The target is a bacterial xylose isomerase-like TIM barrel domain-containing protein.

Target sequence: MRSTRELCAYAKEKGDMPICCEVFDYDIDKKALIGPAHLAARYAKTIREEFDNFGLMVDLSHIPMIHETIEESILPVKEYIIHAHMGNTVIKSPECEAYGDNHPRFGFPNSENDVPELARYLRLLLTIGFLNEKTRPIVSFEVKPWKDEWPEAVIANAKRTLNLAWELV

Starting nanobody (VHH), numbered sequentially along the chain: QVQLVESGGGLVQPGGSLRLSCAASRSISSIEYLGWYRQAPGKERESVASHYLNDLTFYADSVKGRFTISRDNAKNTVYLQMNSLKPEDTAVYYCTTLEFPDSEFSWGQGTQVTVSS

This is the structural model for those sequences.
């Protein structure tokens, strides 16, 4: 809490810059536990009472890692989201090199996220008003190649997955 | 915090139907999110159906076309109509809500659904 307030105050002094904290990031203020979405919401609410330049980043790849559904992770923090990542994770095969916070491509074997999960995520972000044509918010991929995968093929896969997911929204 | 009580579970044959009800202890007319979750033995709980105030709904792929979530604000009740039931639908079904300012989900105690010959 204290360190976040100091950063928000400093960023406002230097140009009214936003401060973004990733939901479920273990590196934020030592006094605040940002695991479950409801705790992240409480934290963000407290900061927003004093600073209007604070927000949260959500990441589709982290949601399975904390055993929440997309709704459980996004709805409690909907008023505080200022950045979103689209990605994947492997949580059911600990022996996999891409296990955990390692951002394999969508549809990676034994992974959690593909077209249906991305579509559900995007539809929810649209429903809560984060995605809209007026503000054109930042939504970024976070994926990387594994084994002998070509980086260009991984990027192409991410773009195809996004296009297909939008058809389902 | 709202109290939720599920009912309508039971034993049913494959291909059958059940209607689950979730009675809320207070008005649900202002509750933004209502959901049904299920948990089979040895598995993580999963979202089955979700309903927003503006009548937007979401369904798990495994139940889409077979299950329908609805709300009756006058009766403070959320429903899950389950048709064409399969053995893999066997689980404890939980009703849940989310409302501000708490930003926490409220859960019922669950109702057992068993699909078996």

All structures, and all verdicts on whether a mutation strengthens or weakens binding, are computed rather than measured.

## Mutant 1

Glu104Ser, in CDR3, decreases predicted affinity. It removes a negative charge, but neither design can be placed reliably on the target, so contacts offer no explanation. The starting design remains the running best.

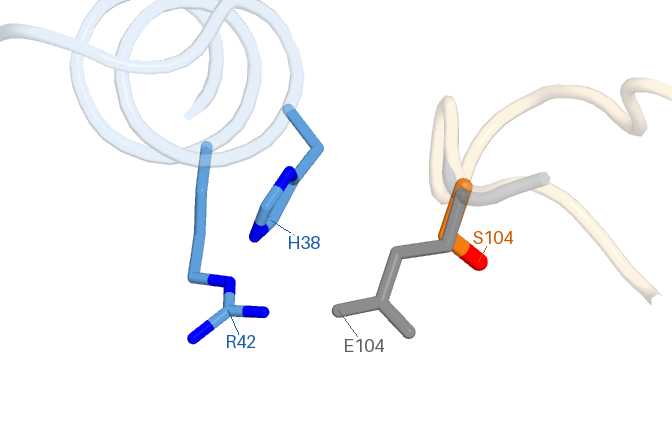
Glu104Ser near target His38 and Arg42, with the old side chain gray, the new one orange and target residues blue. These views use one predicted model apiece and draw its polar contacts as dashes; the text counts only contacts that most of the models share.

## Mutant 2

Glu32Leu/Glu99Asp gives a predicted loss. CDR1 trades an acid for a hydrophobic side chain and a CDR3 acid is shortened. The binding mode stays uncertain, leaving the cause open, and neither mutation is kept.

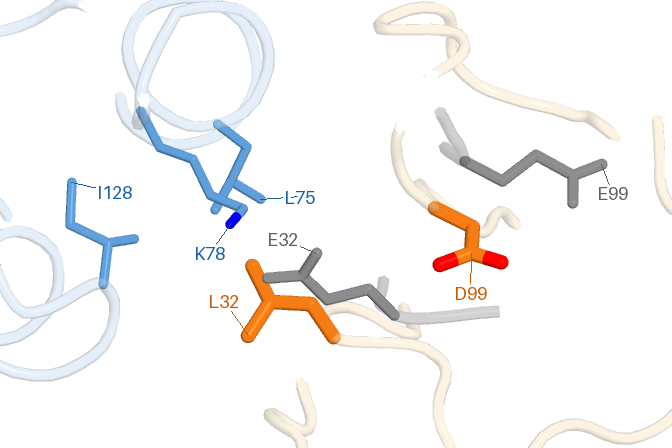
Glu32Leu/Glu99Asp with target Leu75, Lys78 and Ile128.

## Mutant 3

With Ile31Asp/Leu98Trp, predicted affinity increases, and this becomes the running best. A defined binding mode emerges, with CDR3 Trp98 resting against target Leu75, Pro76 and Lys78. Its broad ring plausibly covers this nonpolar patch better than leucine. Asp31 in CDR1 makes no persistent contact, although its contribution cannot be separated.

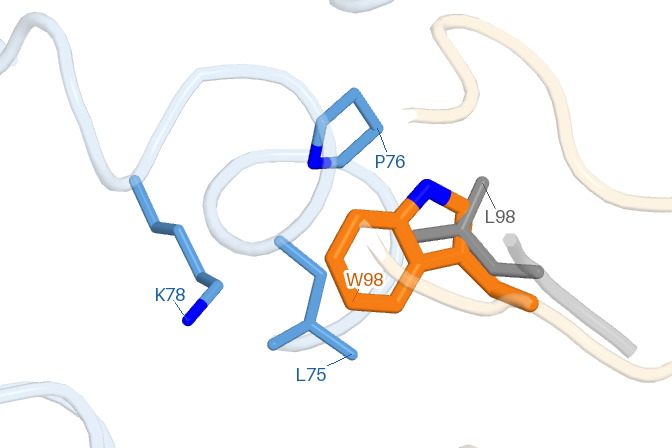
Leu98Trp with target Leu75, Pro76 and Lys78.

## Mutant 4

Tyr33Arg/Phe100Asp/Ser103Val produces a large predicted loss and is discarded. In the running best, CDR1 Tyr33 lies against target Glu71 and Leu75, CDR3 Phe100 against target Lys78 and Glu79, and Ser103 only grazes the surface. The mutant cannot be placed reliably. Replacing aromatic rings with charges may cost packing, but no single mutation can be blamed.

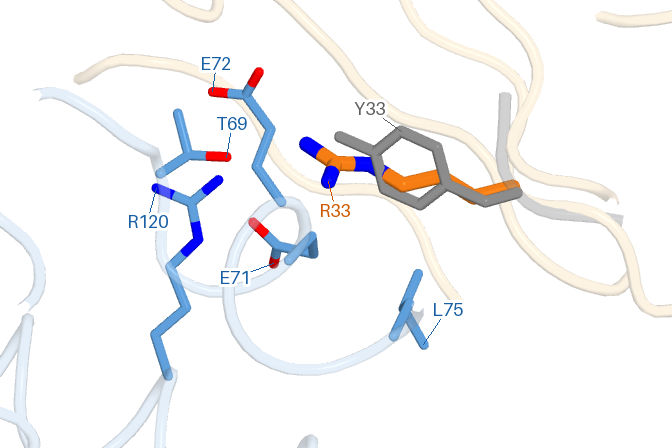
Tyr33Arg, overlaid on the earlier pose, with target Thr69, Glu71, Glu72, Leu75 and Arg120.

## Mutant 5

The predicted effect of Ser103Asn is strongly negative, and the serine stays. It brushes target His38, Ala41, Arg42 and Pro76, whereas the asparagine mutant has no dependable binding mode. Such light contacts do little to explain so large an effect.

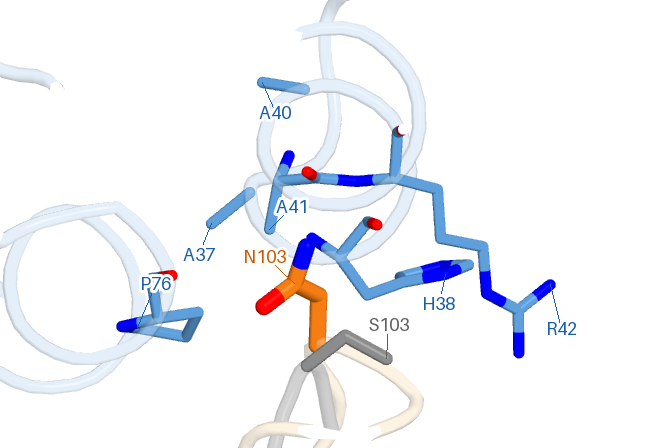
Ser103Asn, overlaid on the earlier pose, with target residues including His38, Ala41, Arg42 and Pro76.

## Mutant 6

Leu56Arg/Trp98Phe sharply decreases predicted affinity and is not kept. CDR2 Leu56 had nestled against target Arg123, Leu124 and Thr127, and the mutant's placement is uncertain. An arginine there may be repelled by target Arg123, while phenylalanine offers target Leu75 and Pro76 less surface than tryptophan. Either could account for the result.

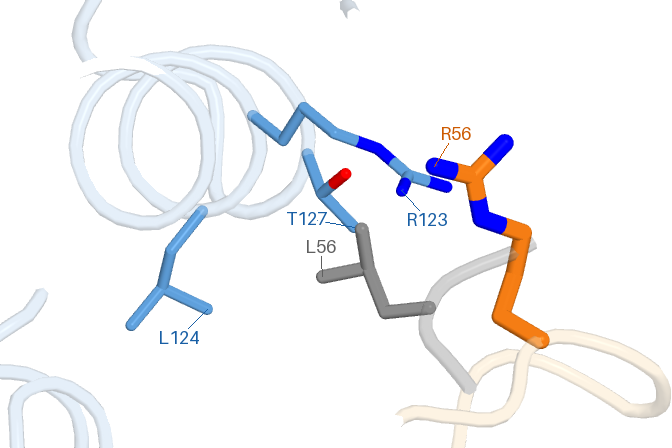
Leu56Arg, overlaid on the earlier pose, with target Arg123, Leu124 and Thr127.

## Mutant 7

Ser29Ala brings a large predicted loss, leaving the running best unchanged. This CDR1 serine has no lasting contact with the target, yet the binding mode becomes uncertain without its hydroxyl. An effect on loop shape is possible, but the contacts do not explain it.

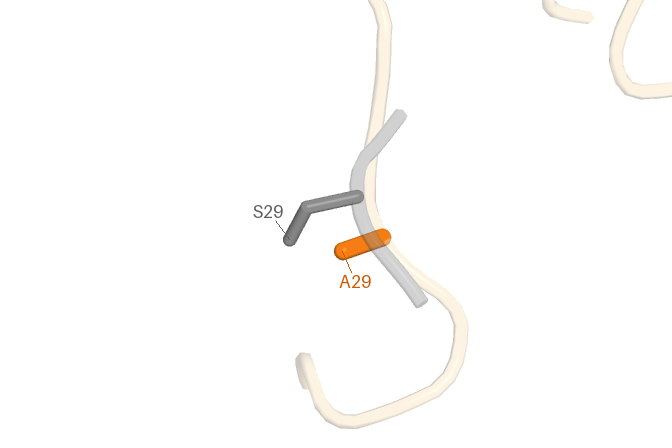
Ser29Ala, overlaid on the earlier pose, with no target residue close enough to draw.

## Mutant 8

For Asn54Gly/Leu56Ala, the predicted effect is negative, and the pair is set aside. Asn54 has no stable contact, while Leu56 covers target Arg123, Leu124 and Thr127. Trimming both CDR2 side chains leaves no reliable placement, perhaps because this version of the binder depends on that packing.

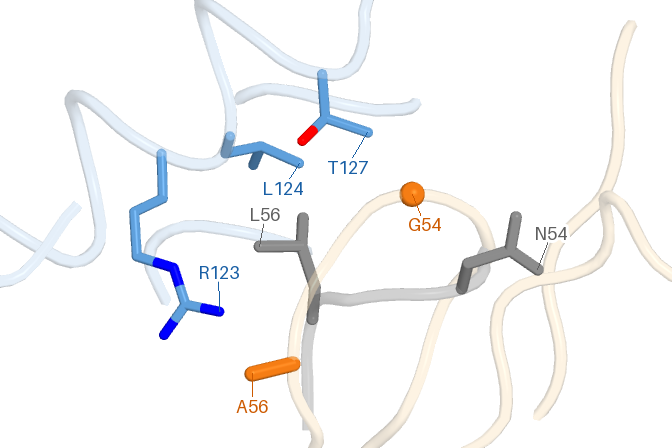
Asn54Gly/Leu56Ala, overlaid on the earlier pose, with target Arg123, Leu124 and Thr127.

## Mutant 9

Glu32Leu/Phe100Asp yields a predicted gain and becomes the running best. Where Phe100 leaned on target Lys78 and Glu79, Asp100 forms a salt bridge with the lysine, though it also sits near the like-charged glutamate. Position 32 makes no stable contact before or after, and binder Glu104 loses its salt bridge to target Arg42.

The new charge pair may outweigh these costs, but its effect is not isolated. Both mutations appeared earlier in losing combinations, so a failed group does not rule out its members.

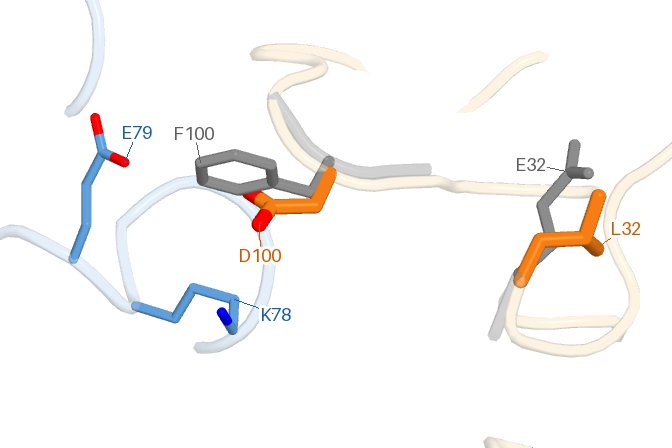
Glu32Leu/Phe100Asp with target Lys78 and Glu79.

## Mutant 10

Predicted affinity decreases steeply with Tyr33Glu/Phe58Ile, which is discarded. Tyr33 had covered target Glu71 and Leu75, and CDR2 Phe58 had lain against target Arg120. The mutant has no well-defined placement. Both flat rings are gone and an acid is introduced near target Glu71, any of which could be unfavorable.

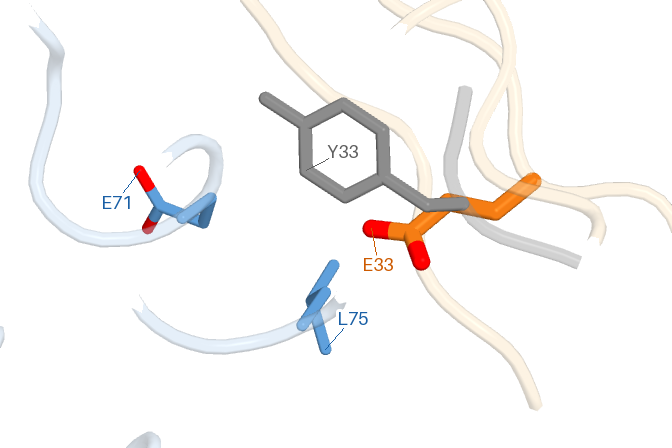
Tyr33Glu, overlaid on the earlier pose, with target Glu71 and Leu75.

## Mutant 11

Tyr52Thr/Leu56Gln causes a large predicted loss and is not carried forward. CDR2 Tyr52 spans target Leu75, Leu124 and Thr127, beside the patch occupied by Leu56. A short threonine and a polar glutamine probably cover this largely hydrophobic surface poorly, and the binding mode becomes uncertain.

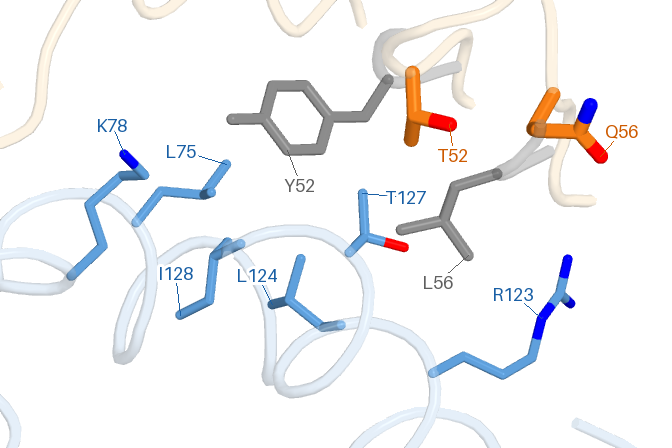
Tyr52Thr/Leu56Gln, overlaid on the earlier pose, with target residues including Leu75, Arg123, Leu124 and Thr127.

## Mutant 12

Asp55Gly/Glu104Arg has a positive predicted effect and becomes the running best. Asp55 had grazed target Arg123 and Glu104 had rested on target His38, but neither replacement makes a lasting contact.

The surrounding interface shifts instead. Binder Leu32 now meets target Lys78, and Tyr52 leaves target Leu75 to pack against and hydrogen-bond with target Glu71. Binder Tyr37 loses its packing on target Glu72, and binder Glu44 its hydrogen bond to target His67. The benefit therefore seems indirect, possibly a resettling of the loops.

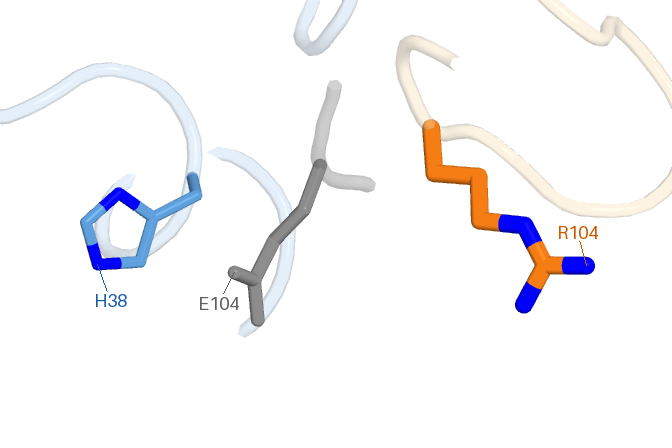
Glu104Arg with target His38.

## Mutant 13

With Tyr33Asn/Asp100Glu, predicted affinity decreases greatly, and the running best stands. Asparagine removes the ring lying on target Glu71 and Leu75, while glutamate lengthens the acid paired with target Lys78. The mutant cannot be placed with confidence. Every replacement of Tyr33 has accompanied a large predicted loss, suggesting that the ring matters, although it was never mutated alone.

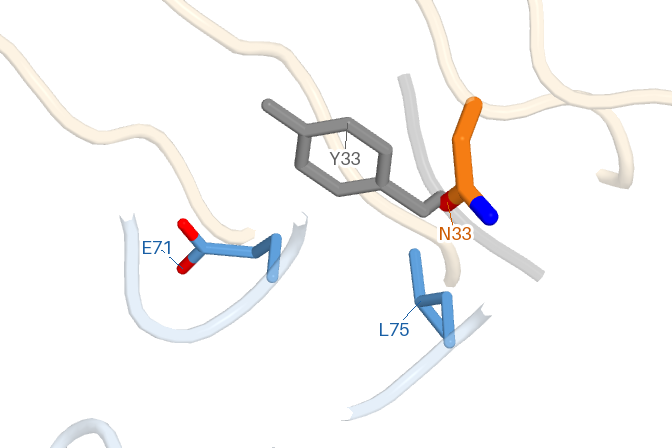
Tyr33Asn with target Glu71 and Leu75.

## Mutant 14

Ser30Asp/Leu56Ala/Ser103Asn increases predicted affinity and is carried forward. Position 30 has no stable contact in either form. Leu56, by now against target Arg123 and Val169, keeps only the arginine contact as alanine. Asn103 hydrogen-bonds to the backbone of target Pro76, where serine had no persistent contact.

Elsewhere, binder Ser50 gains a hydrogen bond to target Arg120, and Asn54 and Phe58 gain packing on target Arg123 and Ala119, respectively. Tyr52 and Asn54 lose packing on target Thr127, and the binder's Thr57 backbone loses its hydrogen bond to target Arg123. Ser103Asn and Leu56Ala both featured in earlier predicted losses, so the shifted interface or the accompanying mutations may be what accommodates them.

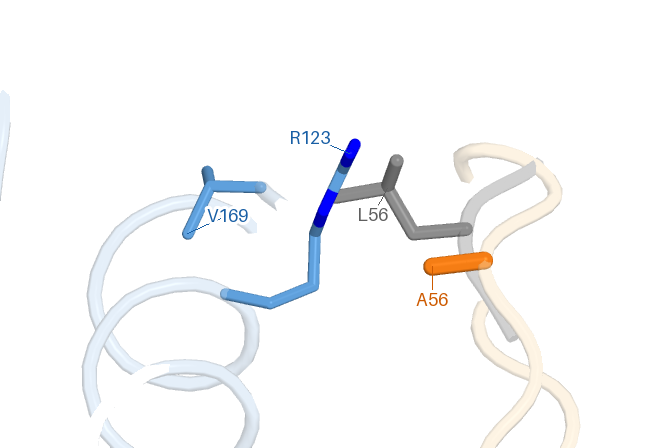
Leu56Ala with target Arg123 and Val169.

## Mutant 15

Asn54Gly gives a predicted gain and is kept. The asparagine had packed against target Arg123 and hydrogen-bonded to target Thr127, whereas glycine makes no lasting contact. The contacts thus do not explain the gain; glycine may let the CDR2 turn adopt a less strained backbone.

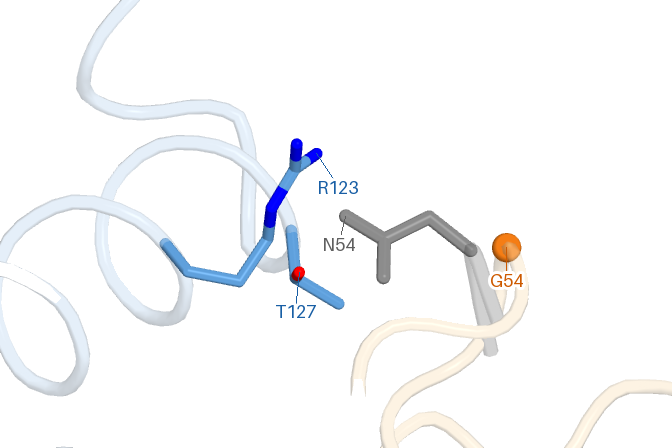
Asn54Gly with target Arg123 and Thr127.

## What the predictions favor

Mutant 15 is the best design overall, with a confidently modelled interface and a large predicted gain over the start.

Final sequence: QVQLVESGGGLVQPGGSLRLSCAASRSISDDLYLGWYRQAPGKERESVASHYLGGATFYADSVKGRFTISRDNAKNTVYLQMNSLKPEDTAVYYCTTWEDPDNRFSWGQGTQVTVSS

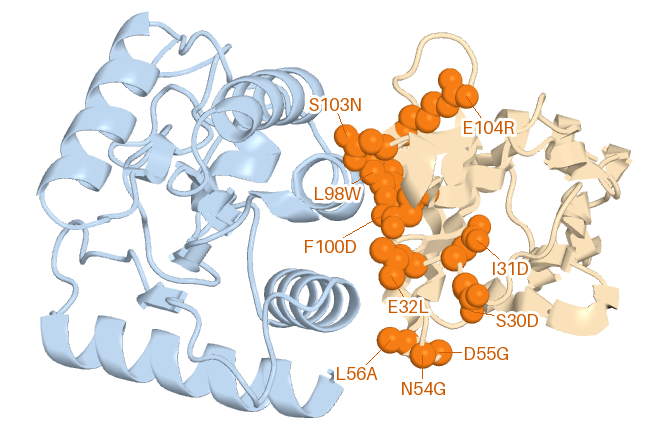
The final complex, with the target pale blue, the binder pale orange and side chains that differ from the start as orange spheres.

The predictions favor aromatic cover of two helical stretches of the target. On the first, binder Tyr33, Trp98 and Phe105 surround target Leu75, with Trp98 extending to the loop residue Pro76. On the second, binder Tyr52 lies against target Arg123 and Leu124, and Phe58 against target Ala119, Arg120 and Arg123. Binder Leu32 adds nonpolar contact with target Lys78 and Thr127.

Polar groups complete the interface: a short acid at binder position 100 for target Lys78, and an amide at 103 for the target Pro76 backbone. Binder hydroxyls supply further hydrogen bonds, from Tyr37 to target Thr69, Ser47 and Ser50 to target Arg120, and Ser50 and Tyr52 to target Glu71.

In the final context, small residues are favored at CDR2 positions 54 to 56. Changes to avoid are smaller or charged replacements for the rings at 33, 52, 58 and 98, and long polar side chains at 56, though this evidence comes from combined mutations. Ser29 is also best retained despite its lack of contact. Ser103Asn shows that a mutation disfavored in one background can belong to a predicted gain in another.